The target is a DUF2750 domain-containing protein from Bacillales.

Target sequence: MKFIKKIMLNRPAEKRLVYFYSMVATDEQVWLLENKHGDLFVTEGDEDYEFLLPVWPSRSFAEMEAANLKKSYKAFNMPLSQFIDHLLVDLEEDGGAAAIFPSEKDTMVQTRKEIKEIIDQMND

Starting nanobody (VHH), numbered sequentially along the chain: QVQLQESGGGLVQAGGSLRLSCTTSGFTLNDYNLSWFRQAPGEEREFVGRIRPRLGRTRYADSVKGRFTISRDNAKNTFYLQMNSLKTEDTAVYYCAARNILTHEDYWGQGTQVTVSS

The two are predicted to dock like this:
């Protein structure tokens, strides 16, 4: 179980992005991390975004990341529709974007528009 | 039943300070994005500032940056707008608002008048 998941984490960000979309379109859920106070785990932004919100395709991948963090976080899930139509709207109003299935090496950043377009195409 | 009520409005001289409170009931503050808006006579309601507790983000309109601060007290179910270095153009009815982060349902207070005299 952990060995197979470590293989997936070592794949390029583009492959992890494809896996992310296949999982969240099927499960209609997105996984995040939150601490005991309900604060979502966010990371430092880049030249394009003020901060990033990491998201995972499953509970187990989110928990694997949580185990690597100094602070205590736990997996938290929300409906895909609320993620796209509500949380991502809020995120982008404050200059943030989603970091999809991140790894130590690389991560693809996606906007609400990109995510919504791909999900809409998969539901056709 | 979700309710919001502003308090702390009044008359203040330019350069002065005032703190508005928004007392809430029927919800947990951390589940909501918490905002202040204002509306001067004959104008559209304008954004003043917002705190998003679960994202850890705070944003202010350019016109109030550095002068206004939003804070909250979860134990009292209350959030605040601290207004410093007030100007006559800050005269308006101030409204607090809360938006549920999951449903995006909006709730508004009734408004409190702030008048800044020269």
């Amino acid at each position: 179980m952990k060995f197979i998941k470590k293989i997936m984490l070592n794949r390029p960000a583009e492959k992890r992005l494809v896996y992310f979309y296949s999982m969240v379109a099927t499960d209609e859920q997105v996984w995040l991390l939150e601490n005991k106070h309900g604060d979502l785990f966010v990371t430092e932004g880049d030249e394009d975004y003020e901060f990033l919100l990491p998201v995972w395709p499953s509970r187990s991948f989110a928990e694997m990341e949580a185990a690597n963090l100094k602070k205590s976080y736990k997996a938290f899930n929300m409906p895909l529709s609320q993620f796209i139509d509500h949380l991502l709207v809020d995120l982008e109003e404050d200059g943030g974007a989603a970091a999809i299935f991140p790894s130590e090496k690389d991560t693809m950043v996606q906007t609400r528009k990109e995510i919504k377009e791909i999900i809409d195409q998969m539901n056709d | 039943q979700v309710q919001l009520q502003e308090s702390g409005g009044g008359l203040v001289q330019a350069g002065g300070s005032l703190r508005l409170s928004c007392t809430t009931s029927g919800f947990t503050l951390n589940d909501y994005n918490l905002s202040w808006f204002r509306q001067a006579p004959g104008e559209e309601r304008e954004f003043v500032g917002r705190i998003r507790p679960r994202l850890g983000r705070t944003r202010y309109a350019d016109s109030v940056k550095g002068r206004f601060t939003i804070s909250r007290d979860n134990a009292k179910n209350t959030f605040y707008l601290q207004m410093n270095s007030l100007k006559t153009e800050d005269t308006a009815v101030y409204y607090c608002a809360a938006r549920n982060i999951l449903t995006h349902e909006d709730y508004w207070g009734q408004g409190t008048q702030v008048t800044v005299s020269s």

All structures and effects on binding described here are computed predictions rather than measurements.

## Mutant 1: R57A/T103L

In the starting nanobody, R57 in CDR2 forms a salt bridge with target E50 and lies against F51 and D94, while T103 in CDR3 only grazes target H86. With R57A/T103L, computed binding goes down sharply, and no reliable pose emerges. Losing the arginine's charge and reach is a plausible cause, although the two replacements are not separated. The starting design remains the baseline.

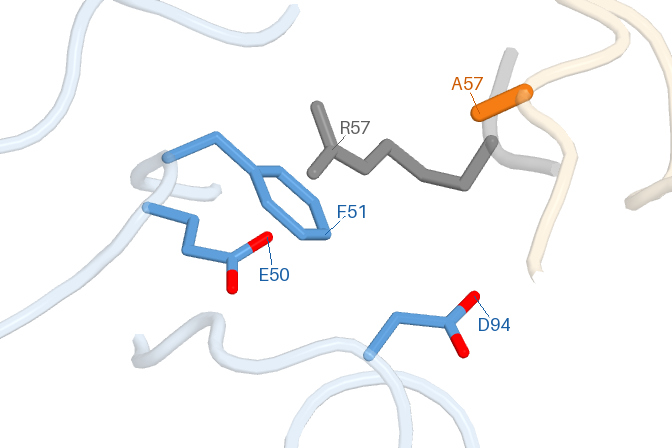
R57A overlaid on the baseline pose near target E50, F51 and D94, with the old side chain gray, the new one orange and target residues blue. The close-ups each come from a single predicted structure, whose polar contacts are dashed; some don't hold up in repeat predictions, and the text doesn't count them.

## Mutant 2: R59K/T103V

R59K/T103V alters two peripheral binder residues: R59 in CDR2, which brushes target E93 and D94, and T103, beside target H86. The pair is computed to be unfavorable and is dropped. K59 retains only a faint contact with E93, and V103 stays marginal. Elsewhere, binder L55 gains packing against target L87 and D90, and binder L102 against Q82, but binder H104 loses its hydrogen bond to the H86 backbone. That loss may outweigh the added packing.

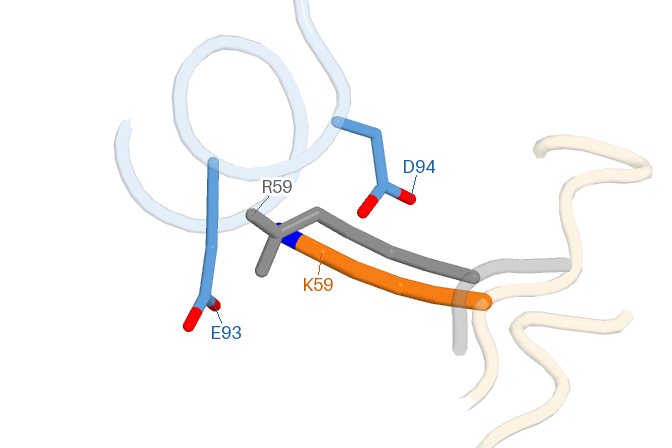
R59K beside target E93 and D94.

## Mutant 3: N33I/L102K

Binder N33 in CDR1 hydrogen bonds to target D90, and L102 in CDR3 makes a backbone hydrogen bond to target H86. Predicted affinity falls steeply with N33I/L102K, so the baseline stands. The mutant cannot be placed on the target with confidence. An isoleucine side chain cannot donate a hydrogen bond, and lysine may be poorly suited to a site held by leucine; either could be responsible.

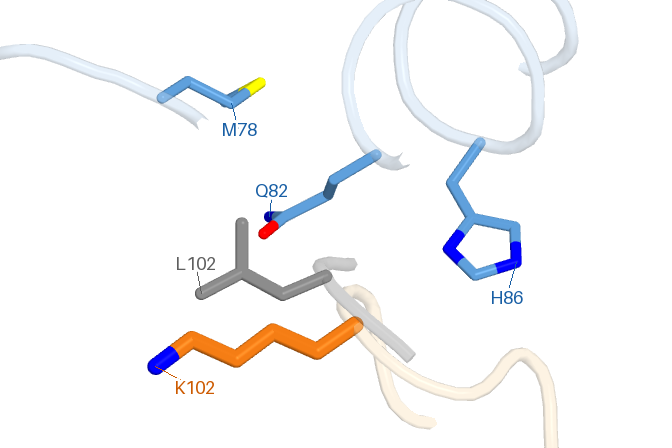
L102K with target M78, Q82 and H86.

## Mutant 4: R54E

R54E reverses the charge of a CDR2 residue that forms a salt bridge with target E34, packs against G38 and L40, and hydrogen bonds to both of their backbones. This replacement alone is expected to hurt greatly and is not kept. No dependable complex is predicted, probably because attraction to E34 becomes repulsion in a region that also contains target D39.

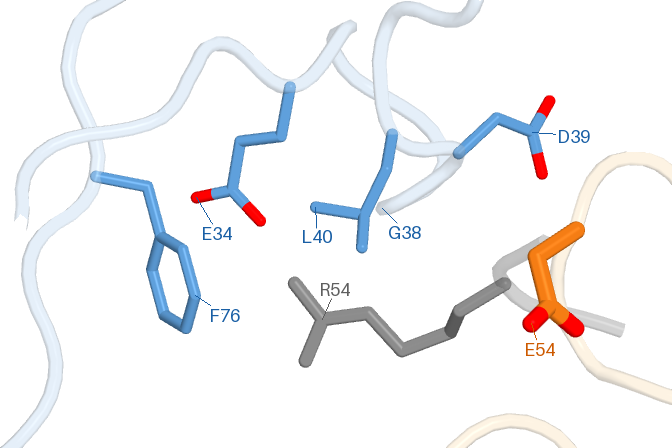
R54E overlaid on the baseline pose among target E34, G38, D39, L40 and F76.

## Mutant 5: N33R/I101R

N33R/I101R introduces arginines at binder N33, the hydrogen bond partner of target D90, and at I101 in CDR3, which lightly contacts target H86 and D90. The combination is computed to be strongly unfavorable, leaving the baseline unchanged. Without a trustworthy pose, the reason is uncertain. Positive charge might seem to suit this acidic surface, but long, charged side chains may not fit at one or both positions.

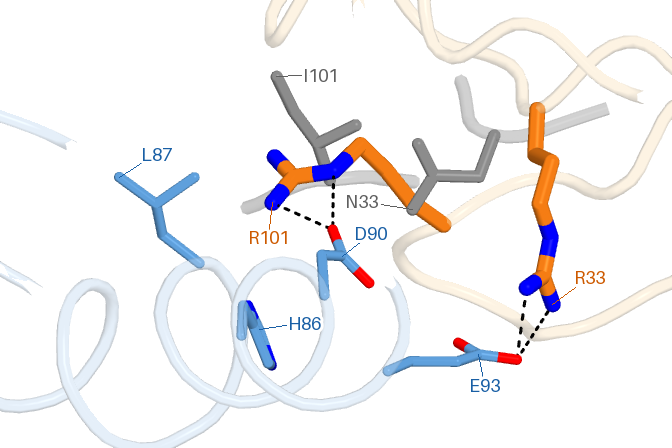
N33R and I101R near target H86, L87, D90 and E93.

## Mutant 6: G56Q/L102I

Binder G56 in CDR2 has no persistent contact with the target, whereas L102 bonds through its backbone to target H86. With G56Q/L102I, predicted affinity rises, and both replacements enter the baseline. Q56 rests against target D39 and hydrogen bonds to the L40 backbone, while I102 preserves the bond to H86. The salt bridge between binder R57 and target E50 disappears, suggesting that it is dispensable. The new glutamine contacts offer a likely explanation for the gain, though isoleucine may also contribute.

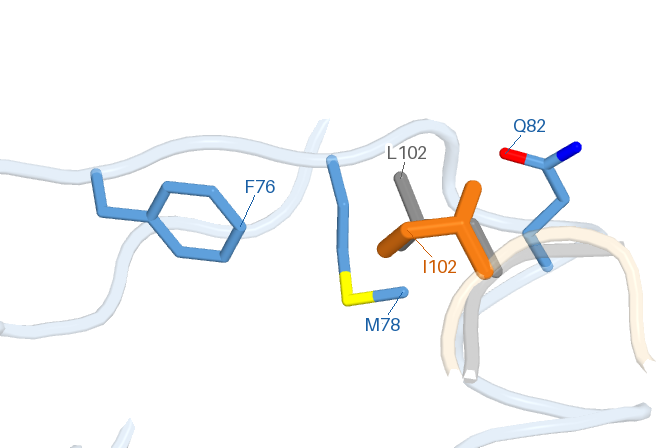
L102I beside target F76, M78 and Q82.

## Mutant 7: N30K/Q56G

N30K/Q56G replaces the CDR1 asparagine that hydrogen bonds to the backbone of target H37, and removes the glutamine contacting target D39 and L40. Computed binding goes down, and neither replacement is retained. K30 merely skims target H37 and G38, and G56 makes no lasting contact. Both changes appear to loosen the hold on the same target loop, in unknown proportions.

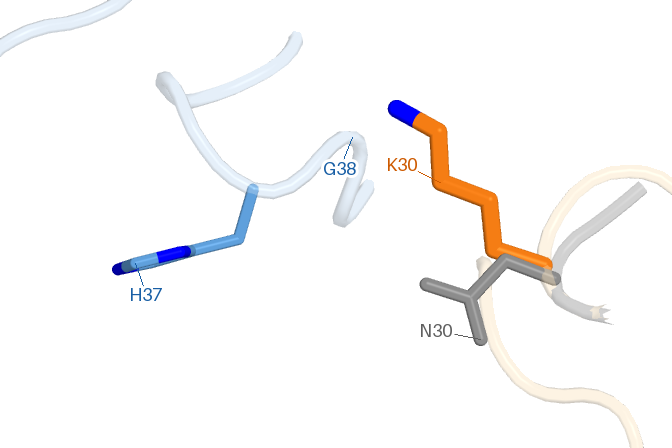
N30K next to target H37 and G38.

## Mutant 8: R52F/R57F

Binder R52 in CDR2 forms salt bridges with target D90, E93 and D94, and binder R57 lies against target F51 and D94. Exchanging both for phenylalanine is expected to hurt severely, and the baseline keeps its arginines. No convincing pose is found. Phenylalanine offers bulk without charge, so the target's acidic cluster probably loses an important partner, although the change at position 57 may matter too.

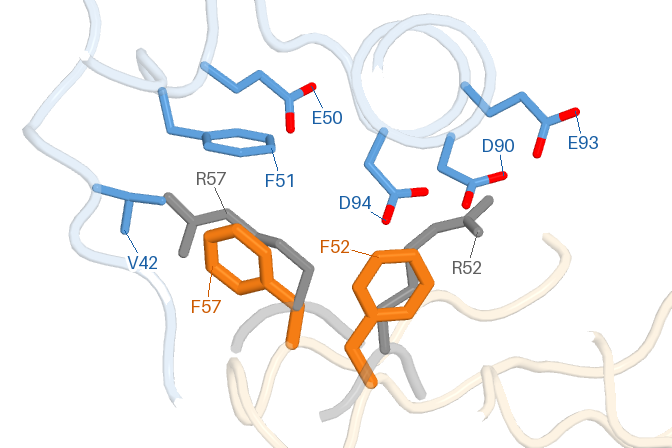
R52F and R57F overlaid on the baseline pose with target V42, E50, F51, D90, E93 and D94.

## Mutant 9: H104N

H104 in CDR3 sits against a target helix, packing with H86, V89 and D90 and hydrogen bonding to D90 and the H86 backbone. Predicted affinity falls with H104N, which is set aside. N104 keeps only the packing against H86. Asparagine is also polar, but it seems too short to reproduce the ring's hydrogen bonds and surface coverage.

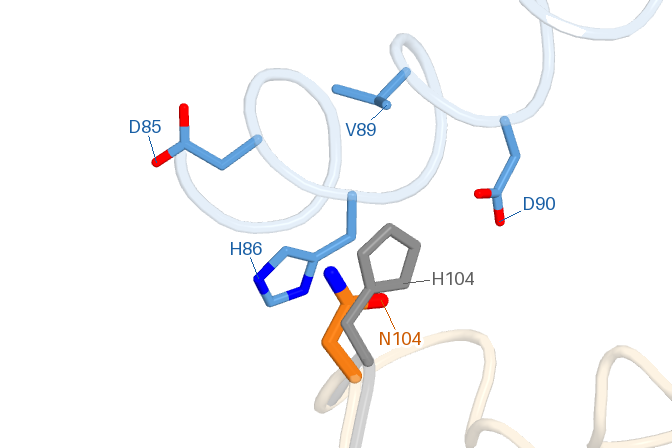
H104N against target D85, H86, V89 and D90.

## Mutant 10: H104Y

H104Y puts a larger ring in place of the same binder histidine, which contacts target H86, V89 and D90. The replacement is computed to be favorable and joins the baseline. Y104 preserves the hydrogen bonds and the packing with H86 and D90, though not the packing with V89. These contacts alone do not explain the gain. Taken with H104N, the result suggests a preference for a polar aromatic side chain, with tyrosine perhaps fitting the helix more closely.

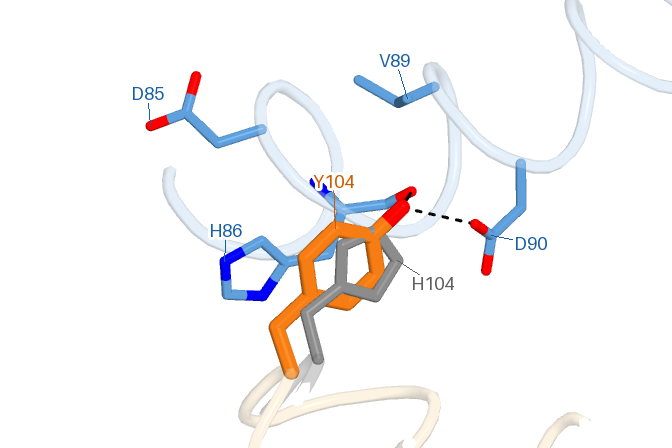
H104Y against target D85, H86, V89 and D90.

## Mutant 11: R50K

R50K conserves the charge of a CDR2 residue that forms a salt bridge with target D94. Computed binding goes down, so R50 stays. K50 pairs with target E93 instead, and binder R59 also shifts to E93, giving up its packing and backbone hydrogen bond at D94. Charge alone is apparently insufficient: arginine's longer reach and broad guanidinium group may keep this network centered on D94.

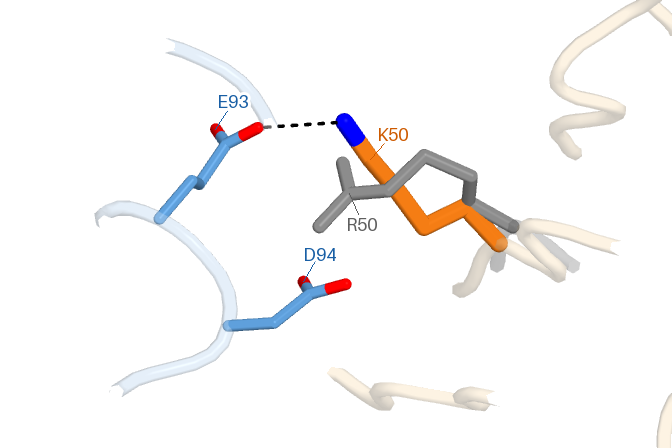
R50K near target E93 and D94.

## Mutant 12: I101W/D106A

Within CDR3, I101 makes only glancing contact with target H86 and L87, and binder D106 has no consistent target partner. I101W/D106A is expected to help and becomes the baseline. W101 packs against target L40, F76 and L87; binder L55 also reaches L40, and binder R99 gains a salt bridge with target D90. Tryptophan probably covers a hydrophobic patch that isoleucine scarcely reaches and that would poorly suit the arginine tried earlier. Removing a negative charge at position 106 could contribute as well.

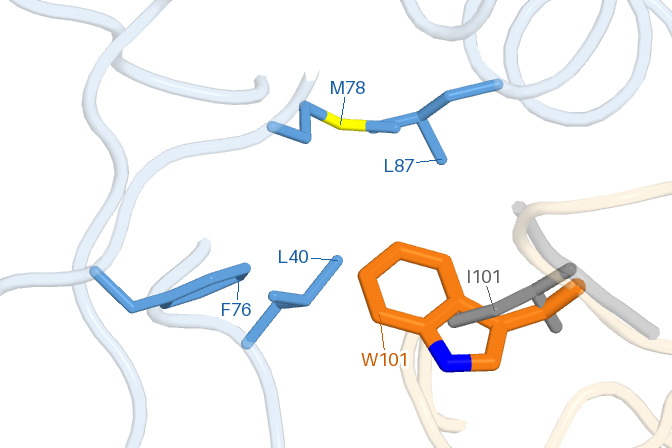
I101W among target L40, F76, M78 and L87.

## Mutant 13: Q56G/Y104H

Q56G/Y104H restores two starting residues, replacing the glutamine at target D39 and L40 and the tyrosine at target H86 and D90. Predicted affinity falls, and the baseline holds. H104 makes the same kinds of contact as tyrosine, but G56 loses those of glutamine. The links from binder N30 to target H37 and from binder R99 to target D90 also vanish, while binder R59 moves its hydrogen bond from the D94 backbone to that of E93. The result agrees with the earlier gains without isolating either reversal.

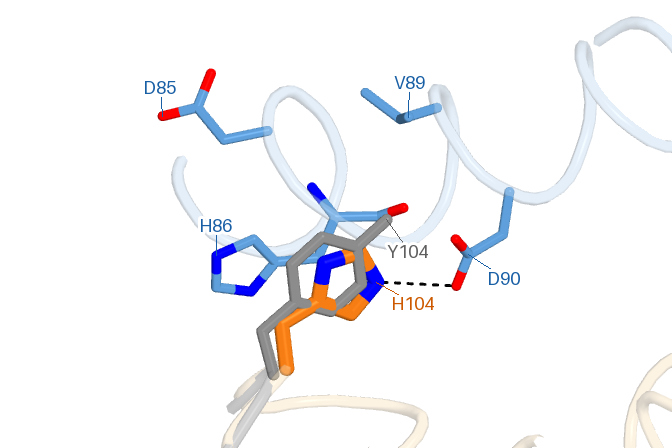
Y104H with target D85, H86, V89 and D90.

## Mutant 14: R54W/R57S

Binder R54 engages target E34, G38 and L40, while binder R57 rests on target F51 and D94. R54W/R57S is computed to be unfavorable and is not carried forward. W54 keeps the backbone hydrogen bond with L40 and packs against target L40, L87 and D90, but loses E34 and G38. S57 contacts and hydrogen bonds to D94, and binder L55 shifts from L40 to F51. The new contacts presumably fail to compensate for removing positive charge from an acidic interface.

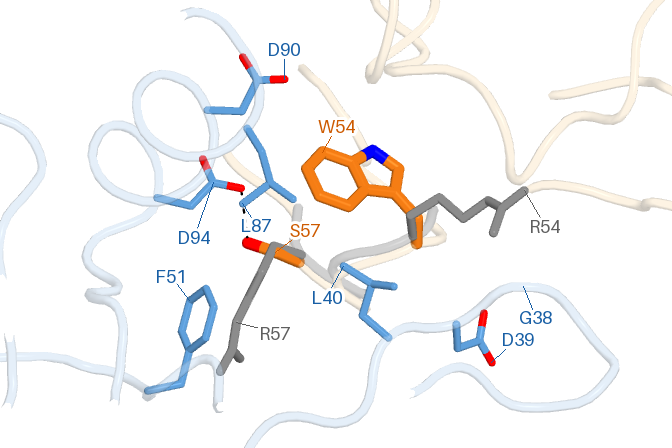
R54W and R57S with target G38, D39, L40, F51, L87, D90 and D94.

## Mutant 15: R59N/Y104T

In the current baseline, R59 forms a salt bridge with target E50, packs against D94 and hydrogen bonds to its backbone; binder Y104 engages target H86 and D90. With R59N/Y104T, computed binding goes down, and the baseline is retained. N59 offers only a hydrogen bond to D94, and T104 only packing against H86. Both side chains are probably too short, with threonine echoing the contact losses of H104N.

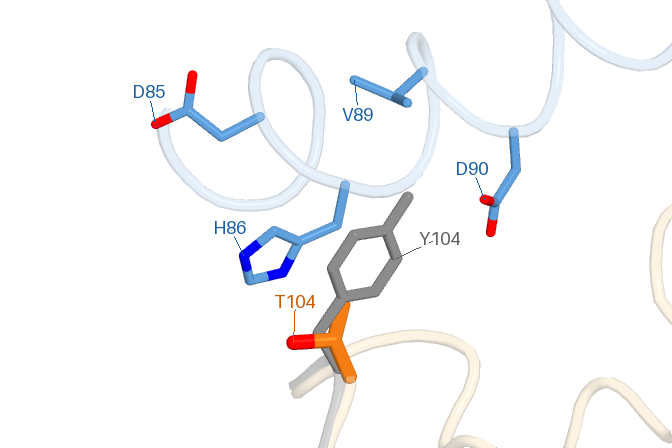
Y104T beside target D85, H86, V89 and D90.

## Mutant 16: R50N/T103H

Binder R50 now forms salt bridges with target E93 and D94, whereas binder T103 just brushes target Q82 and H86. Predicted affinity falls sharply for R50N/T103H, and the mutant is discarded. It has no reliable binding pose. Loss of charge at position 50 is a likely cause, given that even lysine is unfavorable there, but the bulkier H103 may share responsibility.

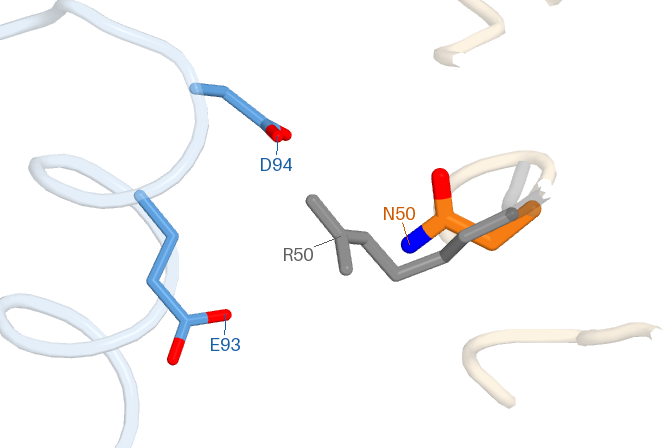
R50N overlaid on the baseline pose near target E93 and D94.

## What the predictions favor

The best design is mutant 12, which carries G56Q/I101W/L102I/H104Y/D106A relative to the start. Its predicted affinity is far higher, and its interface is modelled with confidence.

Final sequence: QVQLQESGGGLVQAGGSLRLSCTTSGFTLNDYNLSWFRQAPGEEREFVGRIRPRLQRTRYADSVKGRFTISRDNAKNTFYLQMNSLKTEDTAVYYCAARNWITYEAYWGQGTQVTVSS

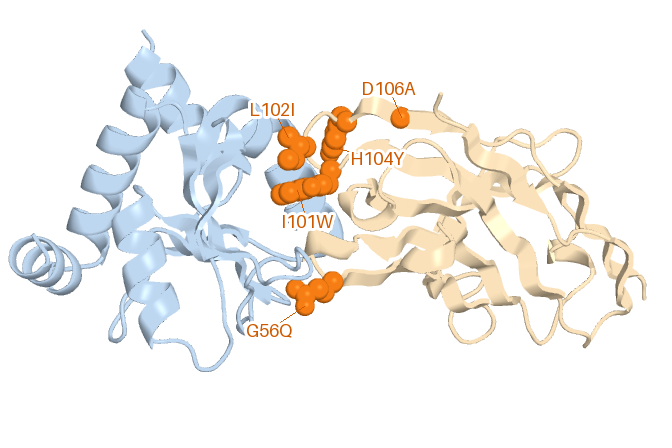
The final complex, with the target pale blue, the binder pale orange and side chains that differ from the start as orange spheres.

The predictions favor a binder that meets the target's acidic helix at D90, E93 and D94 with arginines, notably R50 and R52, supported by R57, R59, R99 and a hydrogen bond from N33. Along the target loop from H37 to L40, they favor hydrogen bond donors that reach the backbone: binder N30, Q56 and R54, the last also pairing with target E34.

Hydrophobic packing complements these polar contacts. In the best model, binder W101 and L55 together cover target L40, F76, L87 and L91, and binder I102 lies against target M78 and Q82. At binder position 104, an aromatic ring capable of hydrogen bonding is preferred, with tyrosine the best of those tried.

The clearest replacements to avoid are glutamate at binder position 54, lysine at 50 and asparagine at 104, each computed to be unfavorable alone. Removing other CDR2 arginines, replacing N30, N33 or T103, or placing positive charge at 101 or 102 also accompanies lower predicted affinity, although that evidence comes only from paired replacements.